A binder for this site has to deal with acidic side chains set among nonpolar and aromatic ones, along a helix and the loop that follows it. Covering a nonpolar surface is generally favorable, but covering a carboxylate strips away water whose interactions must be replaced. The target is a MarR family transcriptional regulator from Haloferax, possibly a single domain of it, and the binder is an antibody Fv.

Target sequence: MTPEQGGHTPLSPRAKQAFEHLQPIIDEYESGMPVTDARQQLQSADQDPDAVDELLNKGYLYEVEGRVYVT

Starting design: VH: QVQLVQSGAEVKKPGASVKVSCKASGYTFTDTTMNWVRQAPGQGLEWMGWIFPKYDATNYAQKVQGRVTMTADTSTSTAYMDLRSLRSDDTAVYYCARRSIDERVRTLDVWGQGTTVTVSS VL: DIVMTQTPLSLSVTPGQPASISCKSSQSLVYRDGNNRLYWYLQKPGQPPQLLIYKASNRFSGVPDRFSGSGSGTDFTLKISRVEAEDVGIYYCMQRDYGPATFGQGTKVEIK

Structure prediction before any mutation:
Amino acid sequence: MTPEQGGHTPLSPRAKQAFEHLQPIIDEYESGMPVTDARQQLQSADQDPDAVDELLNKGYLYEVEGRVYVT
Amino acid sequence: QVQLVQSGAEVKKPGASVKVSCKASGYTFTDTTMNWVRQAPGQGLEWMGWIFPKYDATNYAQKVQGRVTMTADTSTSTAYMDLRSLRSDDTAVYYCARRSIDERVRTLDVWGQGTTVTVSS
Amino acid sequence: DIVMTQTPLSLSVTPGQPASISCKSSQSLVYRDGNNRLYWYLQKPGQPPQLLIYKASNRFSGVPDRFSGSGSGTDFTLKISRVEAEDVGIYYCMQRDYGPATFGQGTKVEIK
Repeated sequence: MTPEQGGHTPLSPRAKQAFEHLQPIIDEYESGMPVTDARQQLQSADQDPDAVDELLNKGYLYEVEGRVYVT
Repeated sequence: QVQLVQSGAEVKKPGASVKVSCKASGYTFTDTTMNWVRQAPGQGLEWMGWIFPKYDATNYAQKVQGRVTMTADTSTSTAYMDLRSLRSDDTAVYYCARRSIDERVRTLDVWGQGTTVTVSS
Repeated sequence: DIVMTQTPLSLSVTPGQPASISCKSSQSLVYRDGNNRLYWYLQKPGQPPQLLIYKASNRFSGVPDRFSGSGSGTDFTLKISRVEAEDVGIYYCMQRDYGPATFGQGTKVEIK
């Protein structure tokens, strides 16, 4: 089964962990969280910063001008 | 009973720095953000930024970006706001305020008593 | 930044009479859950601000029922059904969910 275009496909375990970590932080940013800060947050938590890319690709986050938002 | 207790009044010269403390009690300090809001004499309220102690994440108002550092000491449940390169227009009462731990409320529900900072030559 | 505009900037009320304060935002404050993310605060003389109303119309814990909030989108109203001496102070509307937190310029309420 191919993932739906723009839909919510299942996350890998590392991306699910990353989303659970980032979501409460991103929700506090009123104008979106800088992508670089999101990657740094994962790195500081001993998670994979590249999980942000999976979250963007699978539509759990979206990016506008270097900032990420929860979809 | 939730309480935020701030450090005492400060008098500073232009170009100096000030560090205001805010000690929290009665809730789990790391569960929500601590916000800083200031009020110049006879003026309204101006949000300066927040720190999220659990994540050591910060977000600063653009007007003070580059001059402010917000930190938190989770072992003492104390938040700090350090404002550098002070100018006379930084004269204000500085408040800390937590975001409610009730996500349905989702705004600043408990405020410190305020810290007067006076910047004068 | 979202501009919050309050009217009137000052009002003087006979004790026991109603008061009404308007707050207009430069952009809609409606959230995707249908709630309006608009908050009301009272700053009594010499005190920090205290929360009165969250999400446009919900009274915060301990706030007397003579305070009520209403409105949607960009137009909001705080009403005090019977003003008491303890209600003196400056009232602020505020938003924090659509850009940096911003407050209205304040409405001073006093007893005449």

All structures and outcomes here come from computation, and none from measurement. Binder residues carry the prefix H: or L: for the heavy or light chain, and target residues have no prefix. Numbering is sequential along each chain, with no antibody scheme applied. Each mutant is made from, and compared with, the best design so far, called the incumbent.

## Mutant 1: L:R96N

In the starting design, L:R96 of CDR-L3 forms a salt bridge with E28 on the target helix. Asparagine is shorter and neutral. L:R96N against the incumbent in predicted binding: a large advantage to the incumbent.

The mutant cannot be placed reliably on the target. The likely reason is that an amide has neither the reach nor the charge to pair with E28 as arginine does.

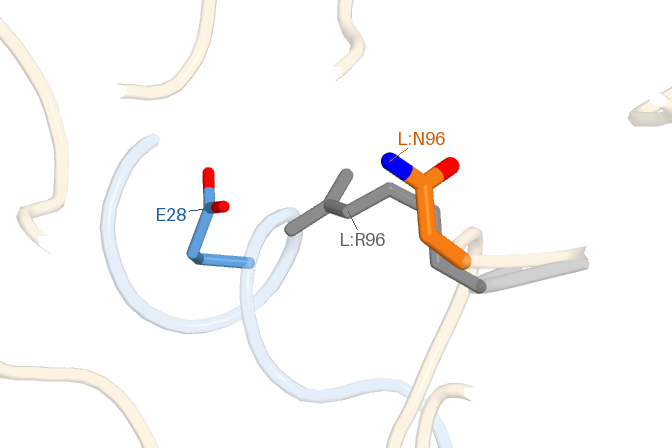
L:R96N beside target E28, with the old side chain in gray, the new one in orange and the target residue in blue. These views use one predicted model apiece and draw its polar contacts as dashes; some don't hold up in repeat predictions, and the text doesn't count them.

## Mutant 2: H:W50L

The indole of H:W50, in CDR-H2, rests against E28 and Y29. With the smaller leucine in its place, the binder is expected to bind about as avidly as the incumbent, which is retained.

The pose shifts: leucine touches E28 but not Y29, and H:N59 gains a hydrogen bond to Q41. That bond may offset the lost packing.

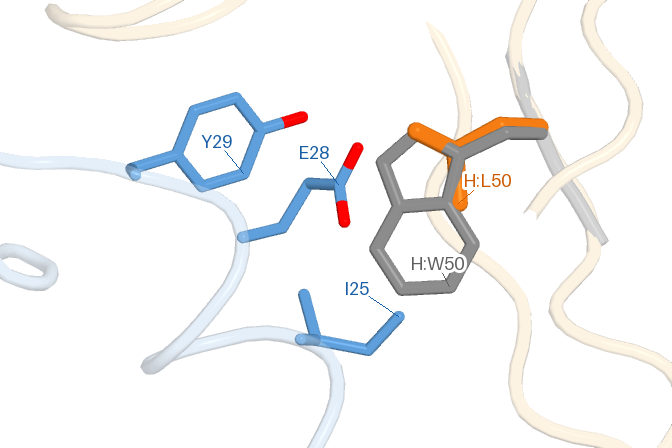
H:W50L with target I25, E28 and Y29, the old binder laid onto the new pose.

## Mutant 3: H:T33S

H:T33 in CDR-H1 both hydrogen bonds to E28 and packs against it. Serine keeps the hydroxyl and gives up the methyl group. Our calculations indicate that H:T33S strongly disfavors complex formation.

No dependable pose emerges. The methyl plausibly fills space beside E28 and holds the hydroxyl in a useful orientation, so even a conservative mutation can remove something important.

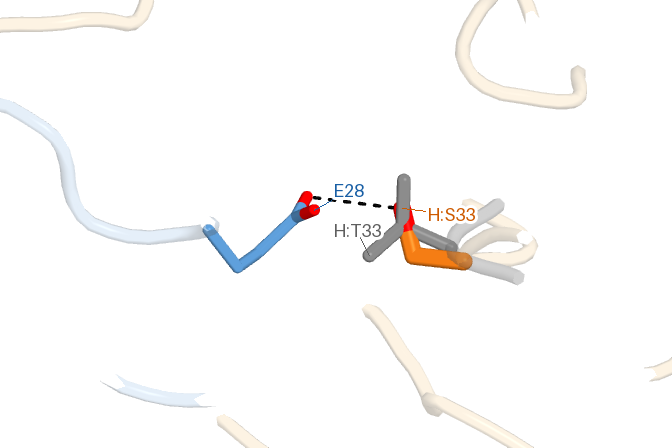
H:T33S next to target E28.

## Mutant 4: H:R106G

H:R106 reaches from CDR-H3 to hydrogen bond with the backbone of D27. Glycine removes the entire side chain. In predicted binding, H:R106G versus the incumbent goes to the incumbent by a wide margin.

The mutant's placement is uncertain. It presumably suffers from losing the hydrogen bond and a positive charge near an acidic surface, and glycine may also loosen the loop.

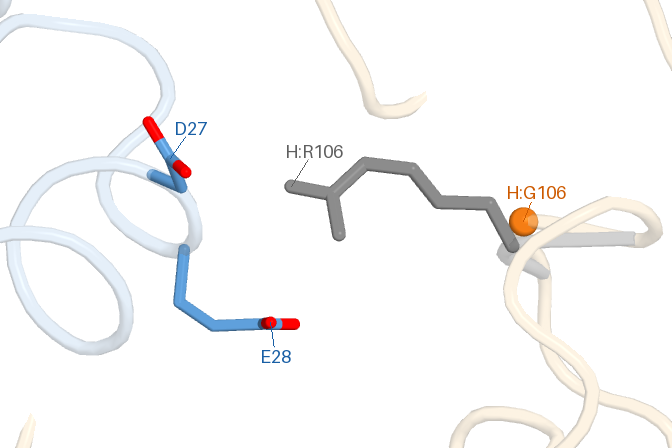
H:R106G on the earlier design's pose, with target D27 and E28.

## Mutant 5: H:W50S

The tryptophan that covers E28 and Y29 now becomes a small, polar serine. The binder with H:W50S is predicted to bind far less avidly than the incumbent.

There is no trustworthy pose to inspect, but the comparison with leucine is instructive. This position seems to need nonpolar bulk, which does not have to be aromatic.

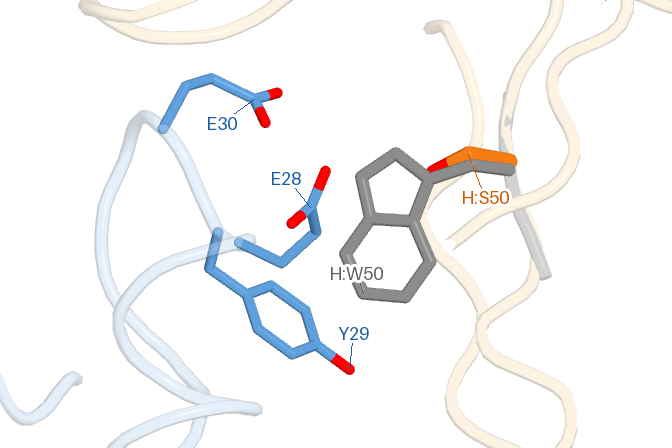
H:W50S on the earlier design's pose, with target E28, Y29 and E30.

## Mutant 6: H:Y55V + H:R106G

H:Y55 in CDR-H2 lies against H21, P24 and I25, and its backbone hydrogen bonds to Q41. It becomes valine, while H:R106, the partner of the D27 backbone, becomes glycine. The calculations indicate that the pair strongly disfavors complex formation.

The new contacts cannot be assigned. Valine may be too short to cover the helix, but H:R106G is already very damaging alone, so the effect of H:Y55V remains unknown.

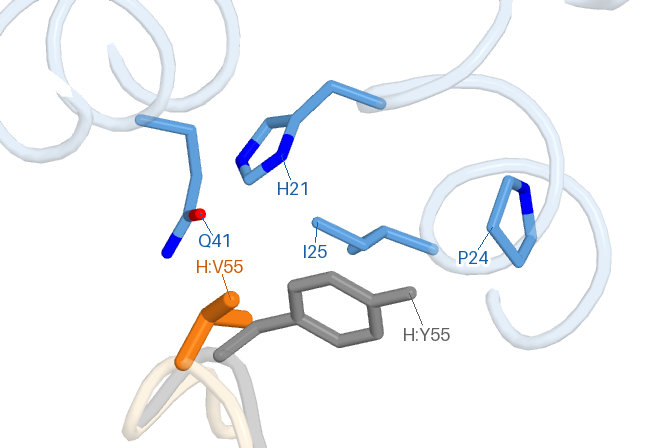
H:Y55V on the earlier design's pose, with target H21, P24, I25 and Q41.

## Mutant 7: H:T33N

Asparagine replaces the threonine that touches E28 and hydrogen bonds to it. H:T33N against the incumbent in computed binding: a large advantage to the incumbent.

The modelled complex has no well-defined arrangement. Asparagine and serine can both donate hydrogen bonds, so their results suggest that the compact, branched shape of threonine matters as well as its polarity.

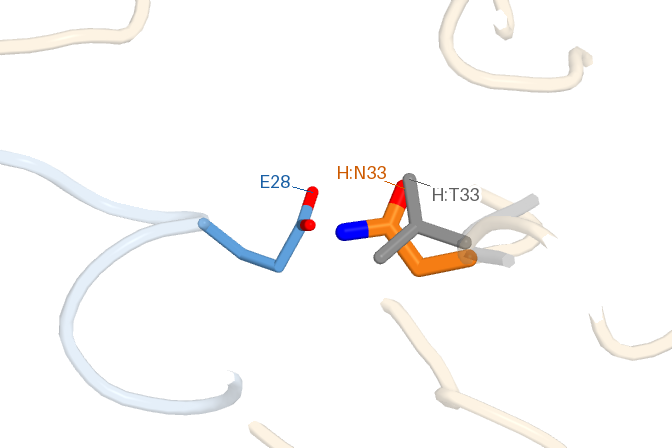
H:T33N beside target E28.

## Mutant 8: H:R106N

The arginine that binds the D27 backbone gives way to a short, neutral amide. The binder with H:R106N is expected to bind less avidly than the incumbent.

The loss is milder than with glycine, although this pose is also unreliable. Asparagine may preserve some polar interaction while lacking the length and charge of arginine.

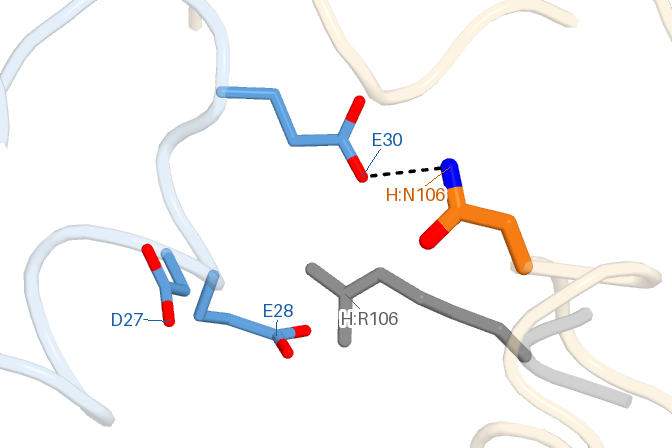
H:R106N with target D27, E28 and E30.

## Mutant 9: H:R106L

Leucine keeps some bulk at the same position, but its side chain cannot make arginine's hydrogen bond to D27. Our calculations indicate that H:R106L weighs heavily against complex formation.

No convincing pose is found. Leucine fares much like glycine, which suggests that polarity and charge count for more here than simply filling space.

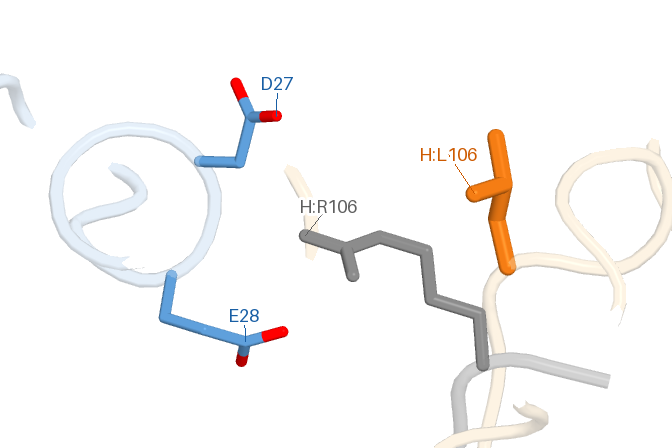
H:R106L with target D27 and E28.

## Mutant 10: L:Y31N

L:Y31 in CDR-L1 has no consistent contact with the target, and here it becomes asparagine. L:Y31N versus the incumbent in predicted binding: advantage to the mutant, which becomes the new incumbent.

The asparagine makes no consistent contact either. Elsewhere, H:R99 stops packing against E28 but keeps its salt bridge. These contacts do not explain the gain.

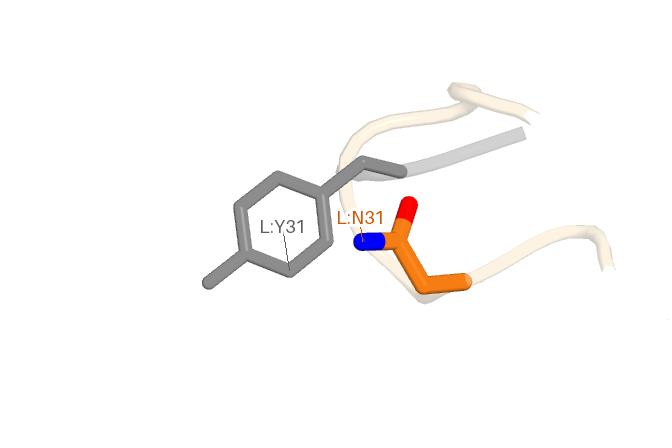
L:Y31N, with no target residue close enough to be drawn.

## Mutant 11: H:R99Q

In the incumbent, now carrying L:Y31N, H:R99 of CDR-H3 forms a salt bridge with E28. Glutamine is fairly long and polar but uncharged. The binder with H:R99Q is predicted to bind far less avidly.

Its position on the target is unresolved. Taken with L:R96N, the result suggests that E28 needs positive charge from both chains, and that neither arginine can cover for the other.

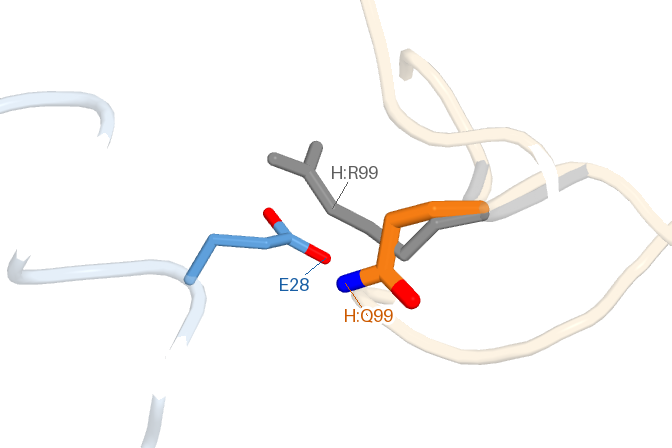
H:R99Q on the earlier design's pose, with target E28.

## Mutant 12: H:R106G

Glycine is now tested in the L:Y31N background, where H:R106 forms salt bridges with E28 and E30 besides its hydrogen bond to the D27 backbone. The calculations indicate that the mutation strongly disfavors complex formation.

The mutant has no reliable pose. Glycine can supply none of those side-chain interactions, and L:Y31N apparently does not make up for them.

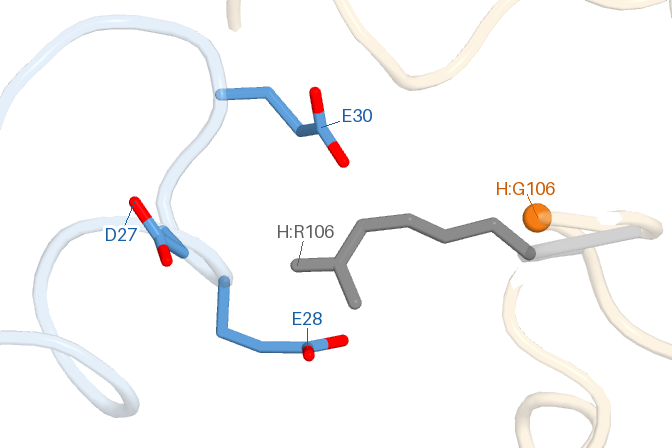
H:R106G on the earlier design's pose, with target D27, E28 and E30.

## Mutant 13: H:Y55F + L:G99L

H:Y55, lying across H21, P24 and I25, loses its hydroxyl. L:G99 in CDR-L3, which only grazes S31, becomes leucine. The pair against the incumbent in predicted binding: a large advantage to the mutant. Both mutations are carried forward with L:Y31N.

H:F55 keeps the same packing and the backbone hydrogen bond to Q41, while L:L99 settles against Y29. Elsewhere, H:N59 gains a hydrogen bond to Y29, L:R32 touches Y69, and the backbone of L:D97 bonds to S31. H:R106 loses its salt bridge with E28. The added nonpolar contact with Y29 is an attractive explanation, but neither mutation is tested alone, so the credit belongs to the pair.

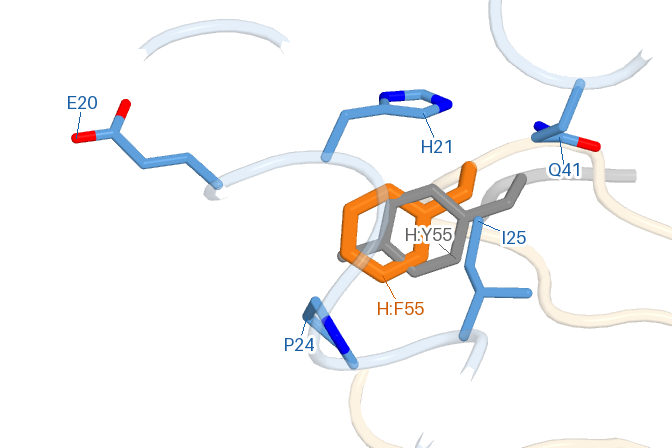
H:Y55F with target E20, H21, P24, I25 and Q41.

## Mutant 14: L:D97S

L:D97 in CDR-L3 sits against E30, bringing like charges close together, and its backbone hydrogen bonds to S31. The binder with L:D97S is expected to bind about as avidly as the incumbent, and the mutation is not kept.

Serine retains the backbone bond but no longer touches E30, which gains a hydrogen bond from L:N31 and packing from L:R37. Relief of the repulsion may be cancelled by the loss of direct packing.

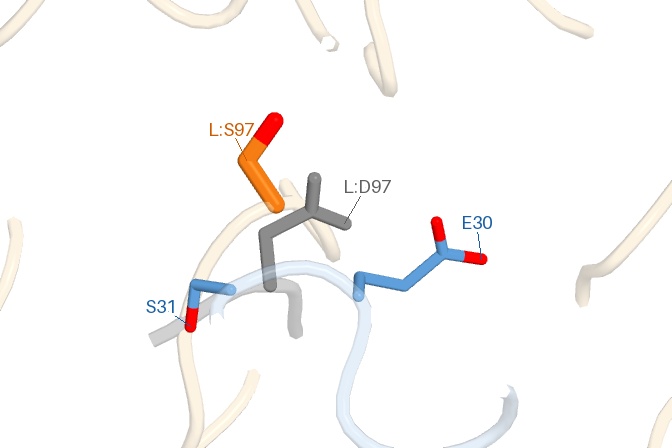
L:D97S with target E30 and S31.

## Mutant 15: H:T33R

A long, positive arginine replaces the threonine that packs and hydrogen bonds with E28. Our calculations indicate that H:T33R strongly disfavors complex formation.

The arginine does form a salt bridge with E28, packs against it and bonds to the P24 backbone. Hydrogen bonds also appear from H:W50 to Y29 and from H:R106 to the E28 backbone, and L:N31 touches E30. However, H:W50 comes off E28, H:F55 loses its backbone bond to Q41, and H:R106 loses its salt bridge with E30. Arginine probably crowds a site already well supplied with positive charge, so the new salt bridge comes at the expense of its neighbors.

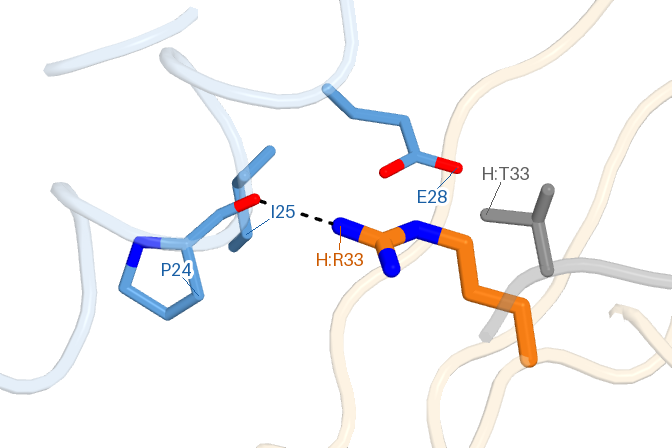
H:T33R with target P24, I25 and E28.

## Mutant 16: L:D97M

The aspartate pressed against E30 becomes methionine, which is neutral, flexible and longer. L:D97M versus the incumbent in computed binding: advantage to the mutant, which takes over as incumbent.

Methionine lies against both E30 and S31, and its backbone hydrogen bonds with S31, including main chain to main chain. As with serine, L:N31 and L:R37 gain contacts with E30, although here L:R96 loses a salt bridge to it. Since serine also removes the charge and only ties, the gain probably comes from combining neutrality with packing.

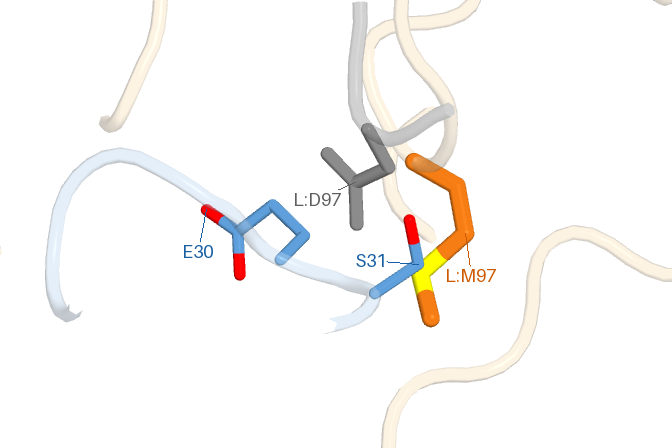
L:D97M with target E30 and S31.

## Mutant 17: H:R106G

With L:D97M in place, H:R106 bonds to the D27 backbone and forms a salt bridge with E30. The binder with H:R106G is predicted to bind less avidly than the incumbent.

Glycine makes no stable contact, and L:N31 loses its bond to the E30 backbone. H:R99 gains a salt bridge with E30, packs against E28 and bonds to the E28 backbone. This partial substitution, along with the broader light-chain interface, may explain why the penalty is smaller than in earlier backgrounds.

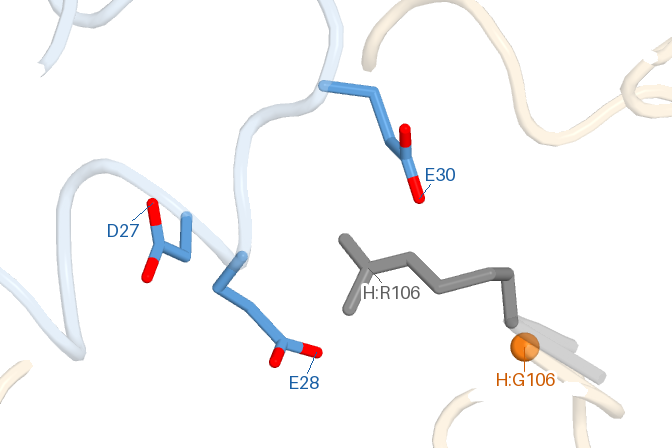
H:R106G with target D27, E28 and E30.

## What the target wants from a binder

The best design overall is mutant 16, which carries H:Y55F + L:Y31N + L:D97M + L:G99L. Its predicted binding is far better than that of the start, and its interface is modelled with confidence.

Final design: VH: QVQLVQSGAEVKKPGASVKVSCKASGYTFTDTTMNWVRQAPGQGLEWMGWIFPKFDATNYAQKVQGRVTMTADTSTSTAYMDLRSLRSDDTAVYYCARRSIDERVRTLDVWGQGTTVTVSS VL: DIVMTQTPLSLSVTPGQPASISCKSSQSLVNRDGNNRLYWYLQKPGQPPQLLIYKASNRFSGVPDRFSGSGSGTDFTLKISRVEAEDVGIYYCMQRMYLPATFGQGTKVEIK

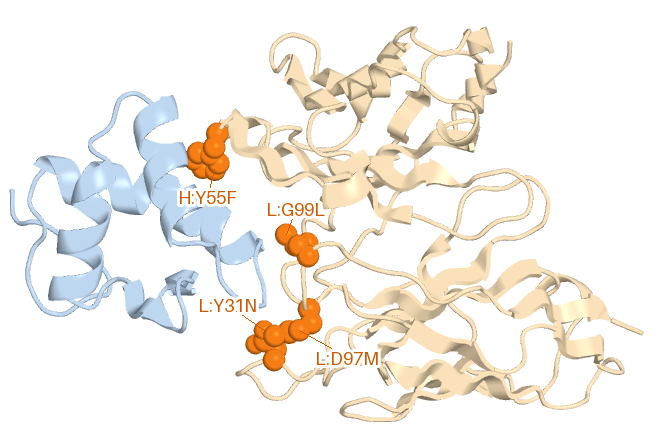
The whole final complex, with the target in pale blue, the binder in pale orange and the side chains that differ from the start as orange spheres.

The predictions favor an interface built around E28. Arginines at H:99 and L:96 balance its charge, threonine at H:33 provides a closely fitted hydrogen bond, and tryptophan or leucine at H:50 supplies nonpolar bulk. Arginine is also preferred at H:106, where it reaches the D27 backbone and E30.

Around this polar center, the favored design covers the target with nonpolar side chains. H:F55 lies on H21, P24 and I25, supported by H:F52 and H:A57, while L:L99 meets Y29, although the mutations at H:55 and L:99 are supported only as a pair. L:97 does best with a neutral side chain long enough to pack against E30 and S31. E30 also finds polar partners in L:N31 and L:R37.

The predictions argue against neutralizing the arginines at H:99, H:106 or L:96, shrinking H:50 to a small polar residue, or exchanging H:T33 for serine, asparagine or arginine. On this acidic surface, positive charge appears to help only where the side chain carrying it also fits.